The surface covered by the binder lay on an archaeal HTH DtxR-type domain-containing protein. It comprised the lysine- and arginine-containing N-terminus, neighbouring helices bearing both polar and aliphatic side chains, and short stretches of loop.

Target sequence: MRKAKDYLLTIYTLQRKYKVARVRDVANYLGLTKAAVTITVKGLVRRGLVKHERYSYIELTPQGESLAVPLYTSAQRLAAIFRELGMSSAIARSTAEYIVVSAPGNVLSQFLTALEAFKKGG

Starting nanobody (VHH) sequence: QVQLQESGGGLVQPGGSLRLSCAASGSLDGYDFVGWYRQVPGKERELVATILDSGSSAFADSARGRFTISRGNAKNTVYLQMNNLKPEDTAVYYCWSDDEGDFDEETWGQGTQVTVSS

Structure prediction before any mutation:
């Protein structure tokens, strides 16, 4: 099951790239069925993190955006480091996103700090 | 699945402060989101504040600038500090979390009453 962080990050990323996020776009991005995405989006609606009416775009609420932006920023920072280390842009992005949504927040914070320190020292 | 217990509600005068606590029966390390919601009788439950395991937080417009939320995973507790309380903050406040990032399995507390009146 994909985590809530993955959905918030994906919705925000799609909105920044294409201005809109639809159920099918999220499904394609995450490799899930539209039915699975619809179930999770309903949960995010109940939590006040997204708005979604039938046949319309998925929209982050201000609260959902406040949670998604730090995830997006961390993913961009990590992907930039990975590209500097020689990873292709596509792999750097997907690897960074996976780490950001999968790692506990304290682990991610220490990881980014250590990587940035290593880059400067190394 | 952890169980959640809210505490810290009570009667307070306008302008006063309360600190709500949400205690989990186990570790919150596997939970991405913990949040506070409130419900006034006859209305739908509404988001007040939520916090990620990273410490990043979000607030309803009505709470912004007056409330803060913090998460102590090692202590299995989430706090909602409510300052400058107004009569419209009167509600039952509920703690909520997801179950290890699975939105199909939600965990809610039983609620704590906050009453703001003269």
């Amino acid at each position: 099951m994909r985590k809530a962080k993955d959905y918030l990050l994906t919705i925000y990323t799609l909105q920044r790239k294409y201005k809109v996020a639809r159920v099918r776009d999220v499904a394609n991005y995450l490799g899930l069925t539209k039915a699975a995405v619809t179930i999770t989006v309903k949960g995010l609606v109940r939590r006040g993190l997204v708005k979604h009416e039938r046949y319309s775009y998925i929209e982050l609420t201000p609260q959902g955006e406040s949670l998604a932006v730090p995830l997006y920023t961390s993913a961009q920072r990590l992907a930039a480091i990975f590209r500097e280390l020689g990873m292709s842009s596509a792999i750097a992005r997907s690897t960074a996103e996976y780490i950001v949504v999968s790692a506990p927040g304290n682990v991610l914070s220490q990881f980014l700090t250590a990587l940035e320190a290593f880059k400067k020292g190394g | 699945q952890v169980q959640l217990q809210e505490s810290g509600g009570g009667l307070v005068q306008p302008g006063g402060s309360l600190r709500l606590s949400c205690a989990a029966s186990g570790s919150l390390d596997g939970y991405d989101f913990v949040g506070w919601y409130r419900q006034v009788p006859g209305k739908e439950r509404e988001l007040v504040a939520t916090i990620l395991d990273s410490g990043s937080s979000a607030f309803a417009d009505s709470a912004r600038g007056r409330f803060t939320i913090s998460r102590g995973n090692a202590k299995n507790t989430v706090y909602l500090q409510m300052n400058n309380l107004k009569p419209e903050d009167t509600a039952v406040y509920y703690c909520w979390s997801d179950d290890e990032g699975d939105f199909d399995e939600e965990t809610w507390g039983q609620g704590t009453q906050v009453t703001v009146s003269s």

No experiment stands behind the structures or binding outcomes described here, all of which are predictions. Residues are numbered sequentially along each chain rather than by an antibody scheme, and all mutations were in the nanobody. Each variant was built on the best design so far and compared with it.

The first variant, D104Y, exchanged an acid in CDR3 for an aromatic residue. The starting design had no reliable pose on the target, so D104 had no assignable contacts. The mutation was predicted to impair binding and was dropped. The variant could not be placed reliably either, leaving no structural explanation.

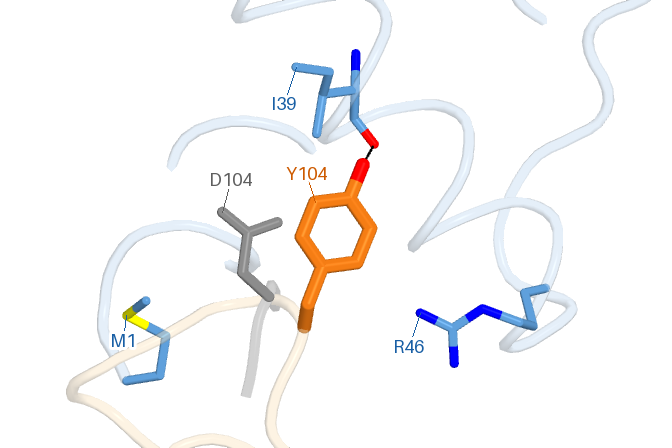
D104Y is shown near target M1, I39 and R46, with the old side chain in gray, the new one in orange and target residues in blue. These views use one predicted model apiece and draw its polar contacts as dashes; the text follows the consensus of the predictions, so the two can differ.

Next, D104Y was combined with S54T in CDR2 and D102T in CDR3, again with no starting contacts to go on. This variant ranked higher, and all three mutations were carried forward. A defined pose emerged in which T54 lay against target G105 and T102 against target M1, while Y104 had no steady partner. The threonines may have added useful packing surface. Since D104Y alone had ranked lower, the gain presumably required at least one of them.

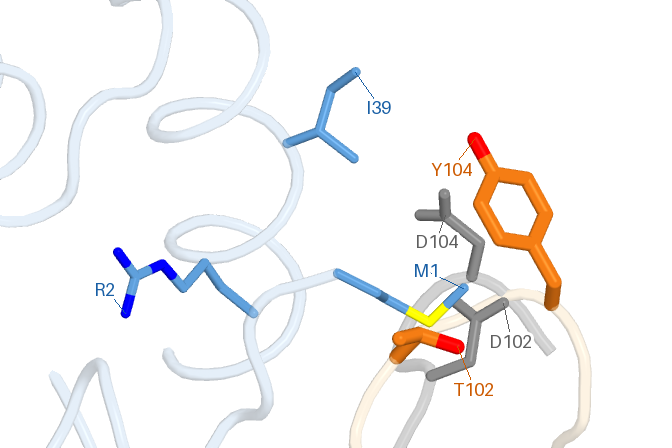
D104Y and D102T are shown near target M1, R2 and I39.

S56V put a branched, nonpolar side chain in CDR2, where serine had rested on target P70. It was predicted to be deleterious, so serine stayed. The pose became uncertain, perhaps because valine was too bulky for that spot or suited the loop's shape less well.

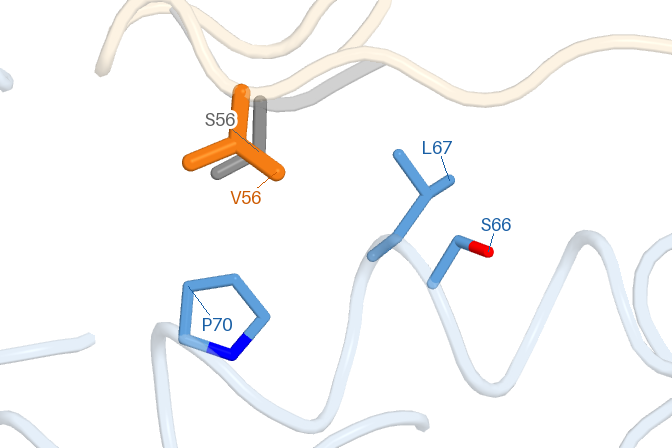
S56V is shown beside target S66, L67 and P70.

L52I, T54L and F103L were then made together. In CDR2, L52 had touched target K5 and L67, and T54 target G105; in CDR3, F103 had lain on the target helix bearing T40, G43 and R47. The variant was predicted to bind far worse and was discarded. It had no dependable pose. Reshaping several packing residues at once may have spoiled the fit, but no single mutation could be blamed.

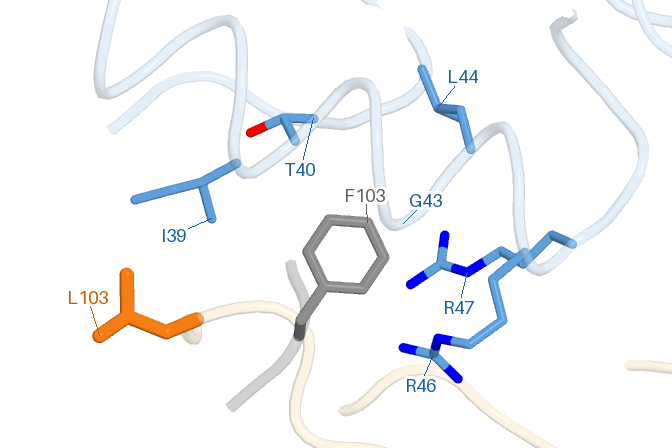
F103L is shown near target T40, G43, L44 and R47, with the variant laid onto the earlier design's pose.

Another variant paired G101Y with F103Q in CDR3. G101 had formed a backbone-to-backbone hydrogen bond with target A4, and F103 had covered target T40, G43 and R47. The pair ranked far lower and was not kept. No clear binding mode remained. Tyrosine may have disfavoured a backbone shape open to glycine, or polar glutamine may have replaced the ring poorly.

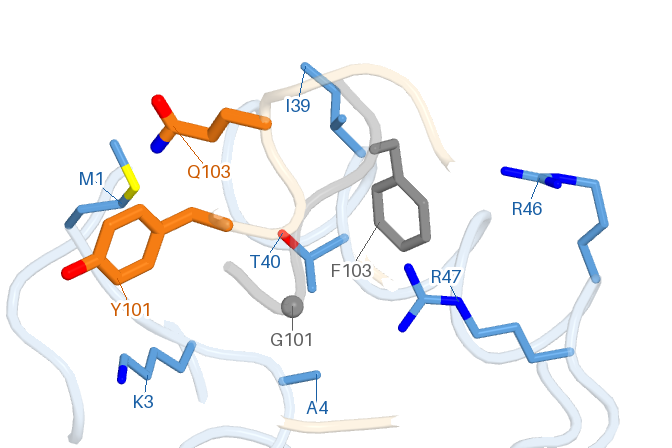
F103Q and G101Y are shown near target K3, A4, T40 and R47, with the variant laid onto the earlier design's pose.

D99P replaced a CDR3 aspartate that had no lasting contact with the target. It was predicted to improve binding greatly and became part of the best design so far. Proline made no steady contact either, but nanobody E100 gained a salt bridge to target K3, and nanobody F33 came to rest on target K5. Because proline restricts backbone rotation, it plausibly held the loop in a shape that presented other residues better.

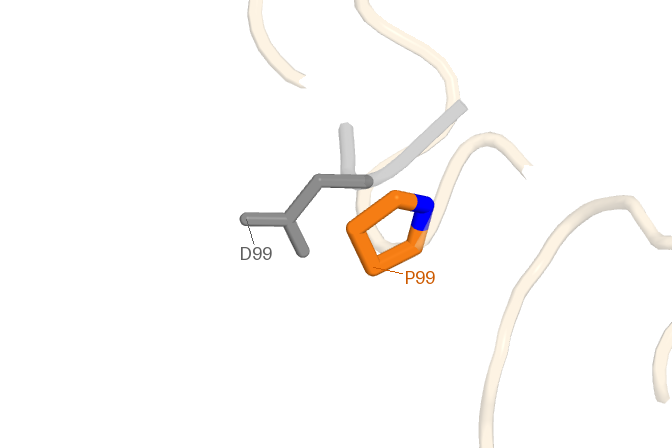
D99P is shown with no target residue close enough to be drawn.

A58S and E100D followed. A58 in CDR2 had sat against target Q63 and L67, while E100 had held target K3 through a backbone hydrogen bond and a salt bridge. The combination was predicted to be strongly deleterious and was dropped. With no trustworthy pose, the cause stayed open: serine added polarity beside a leucine, and aspartate kept the charge but shortened its reach.

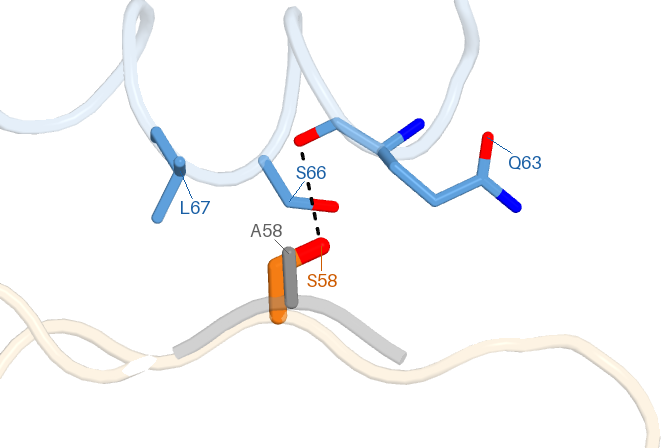
A58S is shown beside target Q63, S66 and L67.

A58S was also paired with T102N, which altered a threonine then touching target M1 and K3. This variant ranked far lower and was set aside. It too lacked a settled pose. The shared A58S was a natural suspect, although it was never tested alone, and asparagine also removed threonine's methyl group from beside the target's N-terminus.

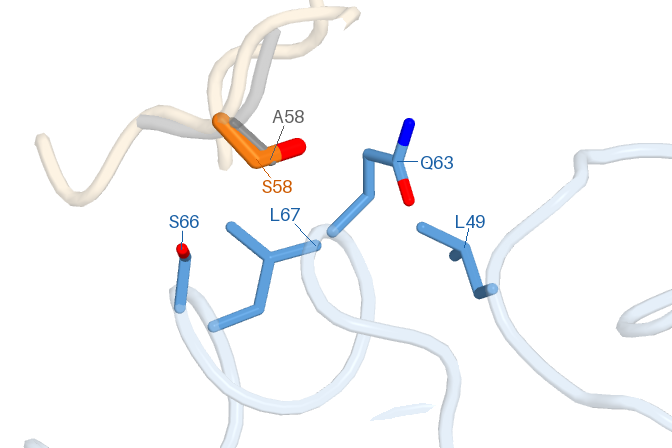
A58S is shown with target L49, Q63, S66 and L67.

D53L, F59T and E106Q changed residues engaged in polar contacts. In CDR2, D53 had formed a salt bridge with target K5 and a hydrogen bond to the backbone of target G105, and the F59 backbone had bonded to target Q63. E106 in CDR3 had paired with target R47. The variant was predicted to bind much worse and was rejected. It could not be positioned with confidence. Removing acids that faced basic residues was a likely cause, though F59T may have contributed.

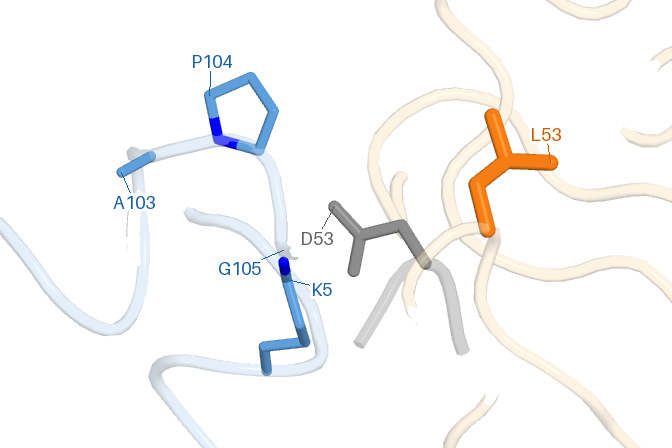
D53L is shown near target K5, A103, P104 and G105, with the variant laid onto the earlier design's pose.

The next variant carried D32N, D98N and G101Y. D32 in CDR1 had formed salt bridges with target K3 and K5, D98 in CDR3 had paired with target R47, and G101 had bonded to target A4. Together the mutations were predicted to impair binding severely, and none was retained. N32 still touched target K5 but formed no salt bridge, N98 had no steady contact, and Y101 leaned on target M1 instead of bonding to A4. Elsewhere, nanobody F33 moved from target K5 to L8 and L67, nanobody W108 reached target R47, and nanobody D53 and D61 lost hydrogen bonds to target G105 and Q63. The new packing apparently could not make up for the lost polar interactions.

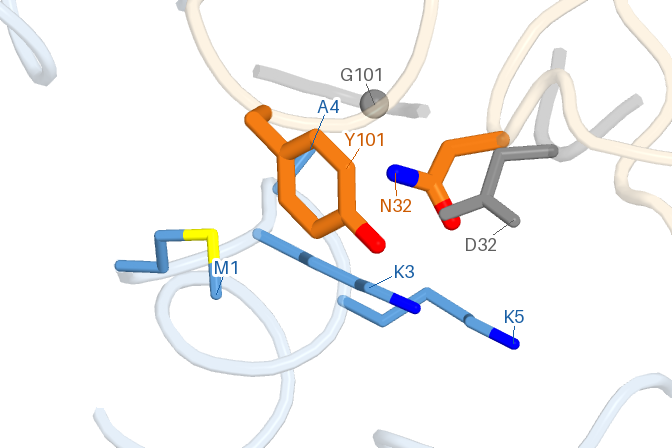
D32N and G101Y are shown near target M1, K3, A4 and K5.

T50I and S57T enlarged CDR2 residues that had only grazed the target, T50 at L67 and S57 at S66 and L67. The variant was predicted to bind better, and both mutations were carried forward. I50 settled against target L49 and L67, framework W108 gained contact with target R47, and T57 remained marginal. Isoleucine's hydrophobic fit with the leucines was the likelier explanation, but the mutations were not tested separately.

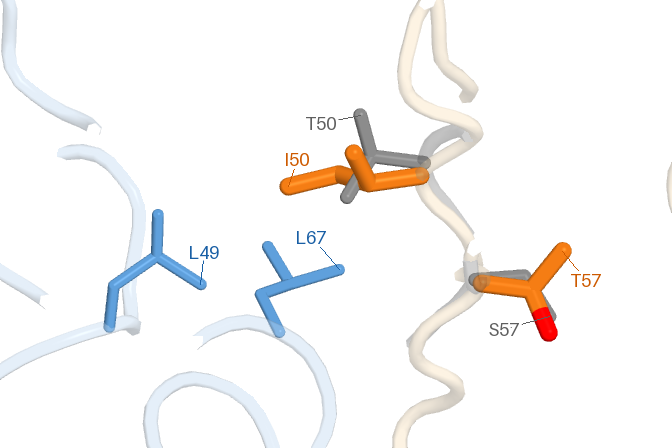
T50I and S57T are shown near target L49 and L67.

T102F introduced a ring where threonine had been touching target M1. It was predicted to be neutral, and threonine stayed. F102 spread over target M1, R2 and K3, and nanobody F33 reached target L8, but nanobody E100 lost its hydrogen bond and salt bridge to target K3. The gains and losses may have cancelled.

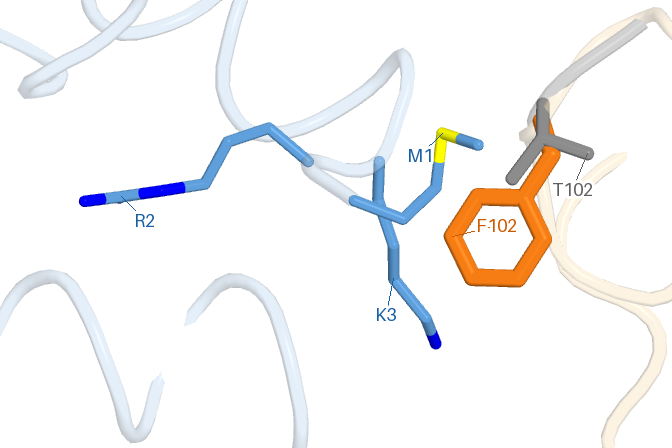
T102F is shown beside target M1, R2 and K3.

Y104F removed the hydroxyl from a tyrosine that by now rested on target M1. The variant ranked about the same and was not adopted. F104 had no persistent contact, suggesting that neither the hydroxyl nor this contact with the methionine contributed much.

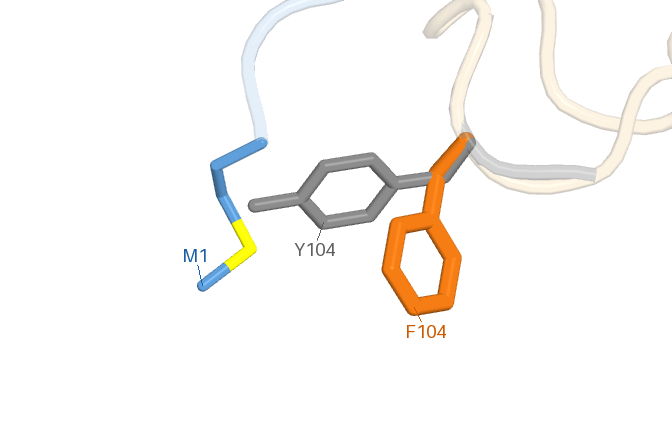
Y104F is shown near target M1.

F103P replaced the ring that spanned target A4, T40, G43, L44 and R47. It was predicted to be highly deleterious and was discarded. Proline touched only target M1. Nanobody F33 gained contact with target L8 and L67, but nanobody D61, E100 and G101 lost their hydrogen bonds to target Q63, K3 and A4, respectively. Proline probably both uncovered the helix and distorted the loop, in contrast to its apparent effect at position 99.

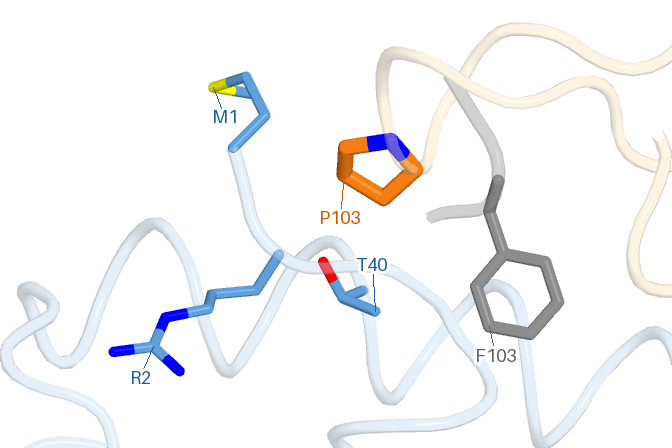
F103P is shown near target M1, R2 and T40, with the old binder laid onto the new pose.

D32E and A58L lengthened the acid that bridged target K3 and K5 and the small side chain against target Q63 and L67. This variant ranked much lower and was dropped. E32 paired only with target K5, and L58 touched only target L67. Nanobody I50 also lost contact with the target leucines, and nanobody D53 lost its salt bridge to target K5. Either larger residue may have pushed its neighbours out of position.

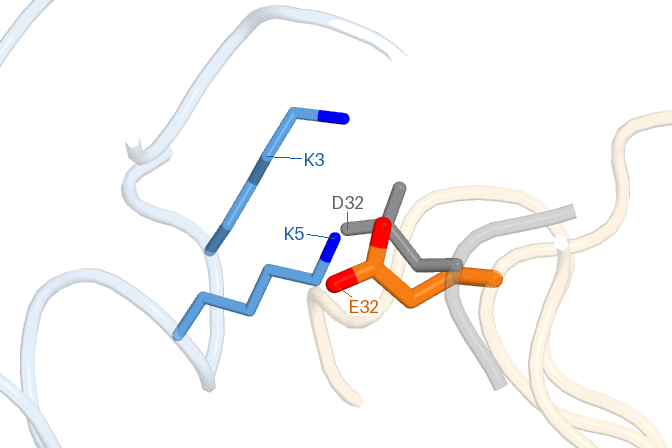
D32E is shown beside target K3 and K5.

I50R placed a long, positively charged side chain where isoleucine had nestled against target L49 and L67. It was predicted to impair binding greatly, so isoleucine remained. No reliable pose was found, consistent with the cost of burying a bulky, charged group against leucines.

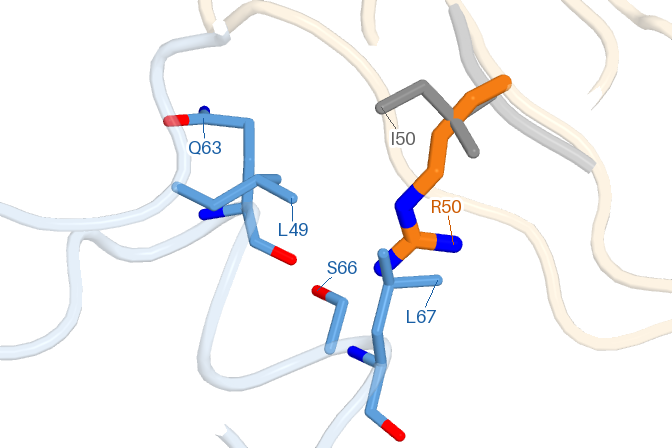
I50R is shown near target L49, Q63, S66 and L67, with the variant laid onto the earlier design's pose.

L52D put an acid in place of a leucine that was touching target L67. The mutation was predicted to leave binding about unchanged and was not kept. D52 lay against target K5 without forming a salt bridge, while nanobody D32 lost its own bridge to that lysine. The nearby positive charge may have made aspartate tolerable without offering a net gain.

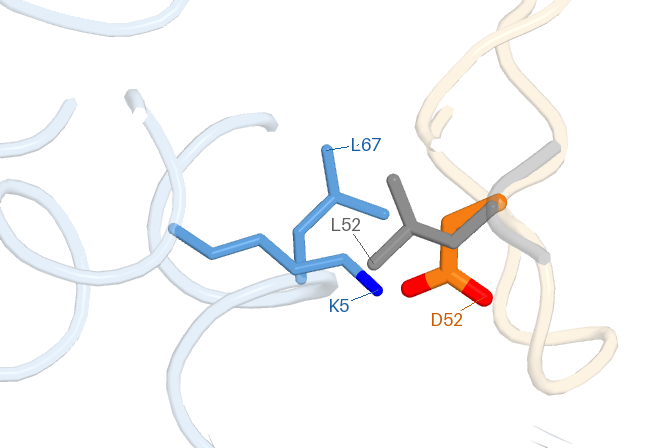
L52D is shown near target K5 and L67.

F103I substituted a branched aliphatic side chain for the ring covering target A4, T40, G43, L44 and R47. It ranked about level with the best design so far, and phenylalanine stayed. Isoleucine kept all of those contacts except A4, although nanobody E100 lost its salt bridge to target K3. Set beside the proline result, this suggested that the position needed hydrophobic bulk and a compatible backbone more than aromaticity.

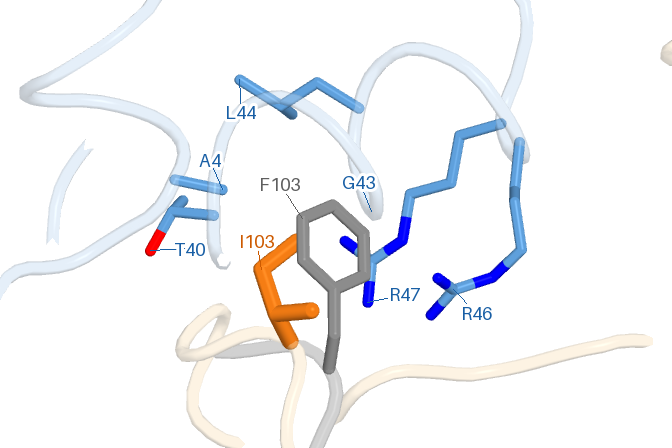
F103I is shown near target A4, T40, G43, L44 and R47.

The best design overall carried T50I, S54T, S57T, D99P, D102T and D104Y. It had a confidently modelled interface and was predicted to bind far better than the starting nanobody.

Final sequence: QVQLQESGGGLVQPGGSLRLSCAASGSLDGYDFVGWYRQVPGKERELVAIILDTGSTAFADSARGRFTISRGNAKNTVYLQMNNLKPEDTAVYYCWSDPEGTFYEETWGQGTQVTVSS

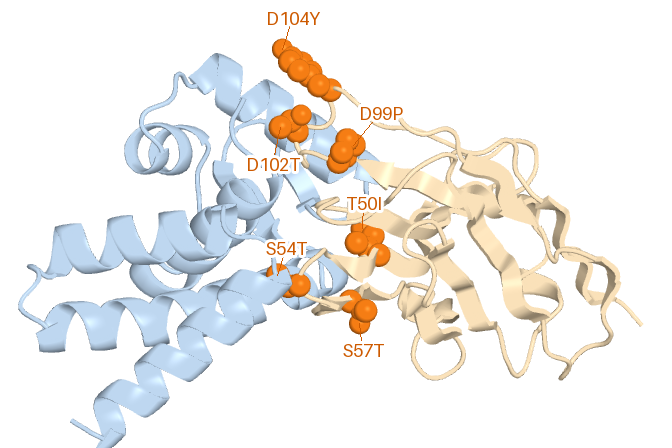
The whole final complex is shown with the target in pale blue, the binder in pale orange and the side chains that differ from the start as orange spheres.

Against this target, the predictions favoured a binder that met basic residues with acids: nanobody D32, D53 and E100 around target K3 and K5, and nanobody E106 at target R47, which was also flanked by nanobody Y37, W96 and W108. They favoured hydrophobic side chains at nanobody position 50, against target L49 and L67, and at position 103, where phenylalanine or isoleucine covered the target helix from T40 to R47. In CDR3, they preferred proline at 99, with E100 and G101 making backbone hydrogen bonds to target K3 and A4. Nanobody positions 52, 102 and 104 each tolerated a substitution.

The clearest things to avoid in the binder, by these predictions, were arginine at 50, proline at 103 and, less severely, valine at 56. Variants that neutralized or resized the interface acids, or replaced the small A58 or G101, also ranked far lower, though that evidence came only from combined mutations.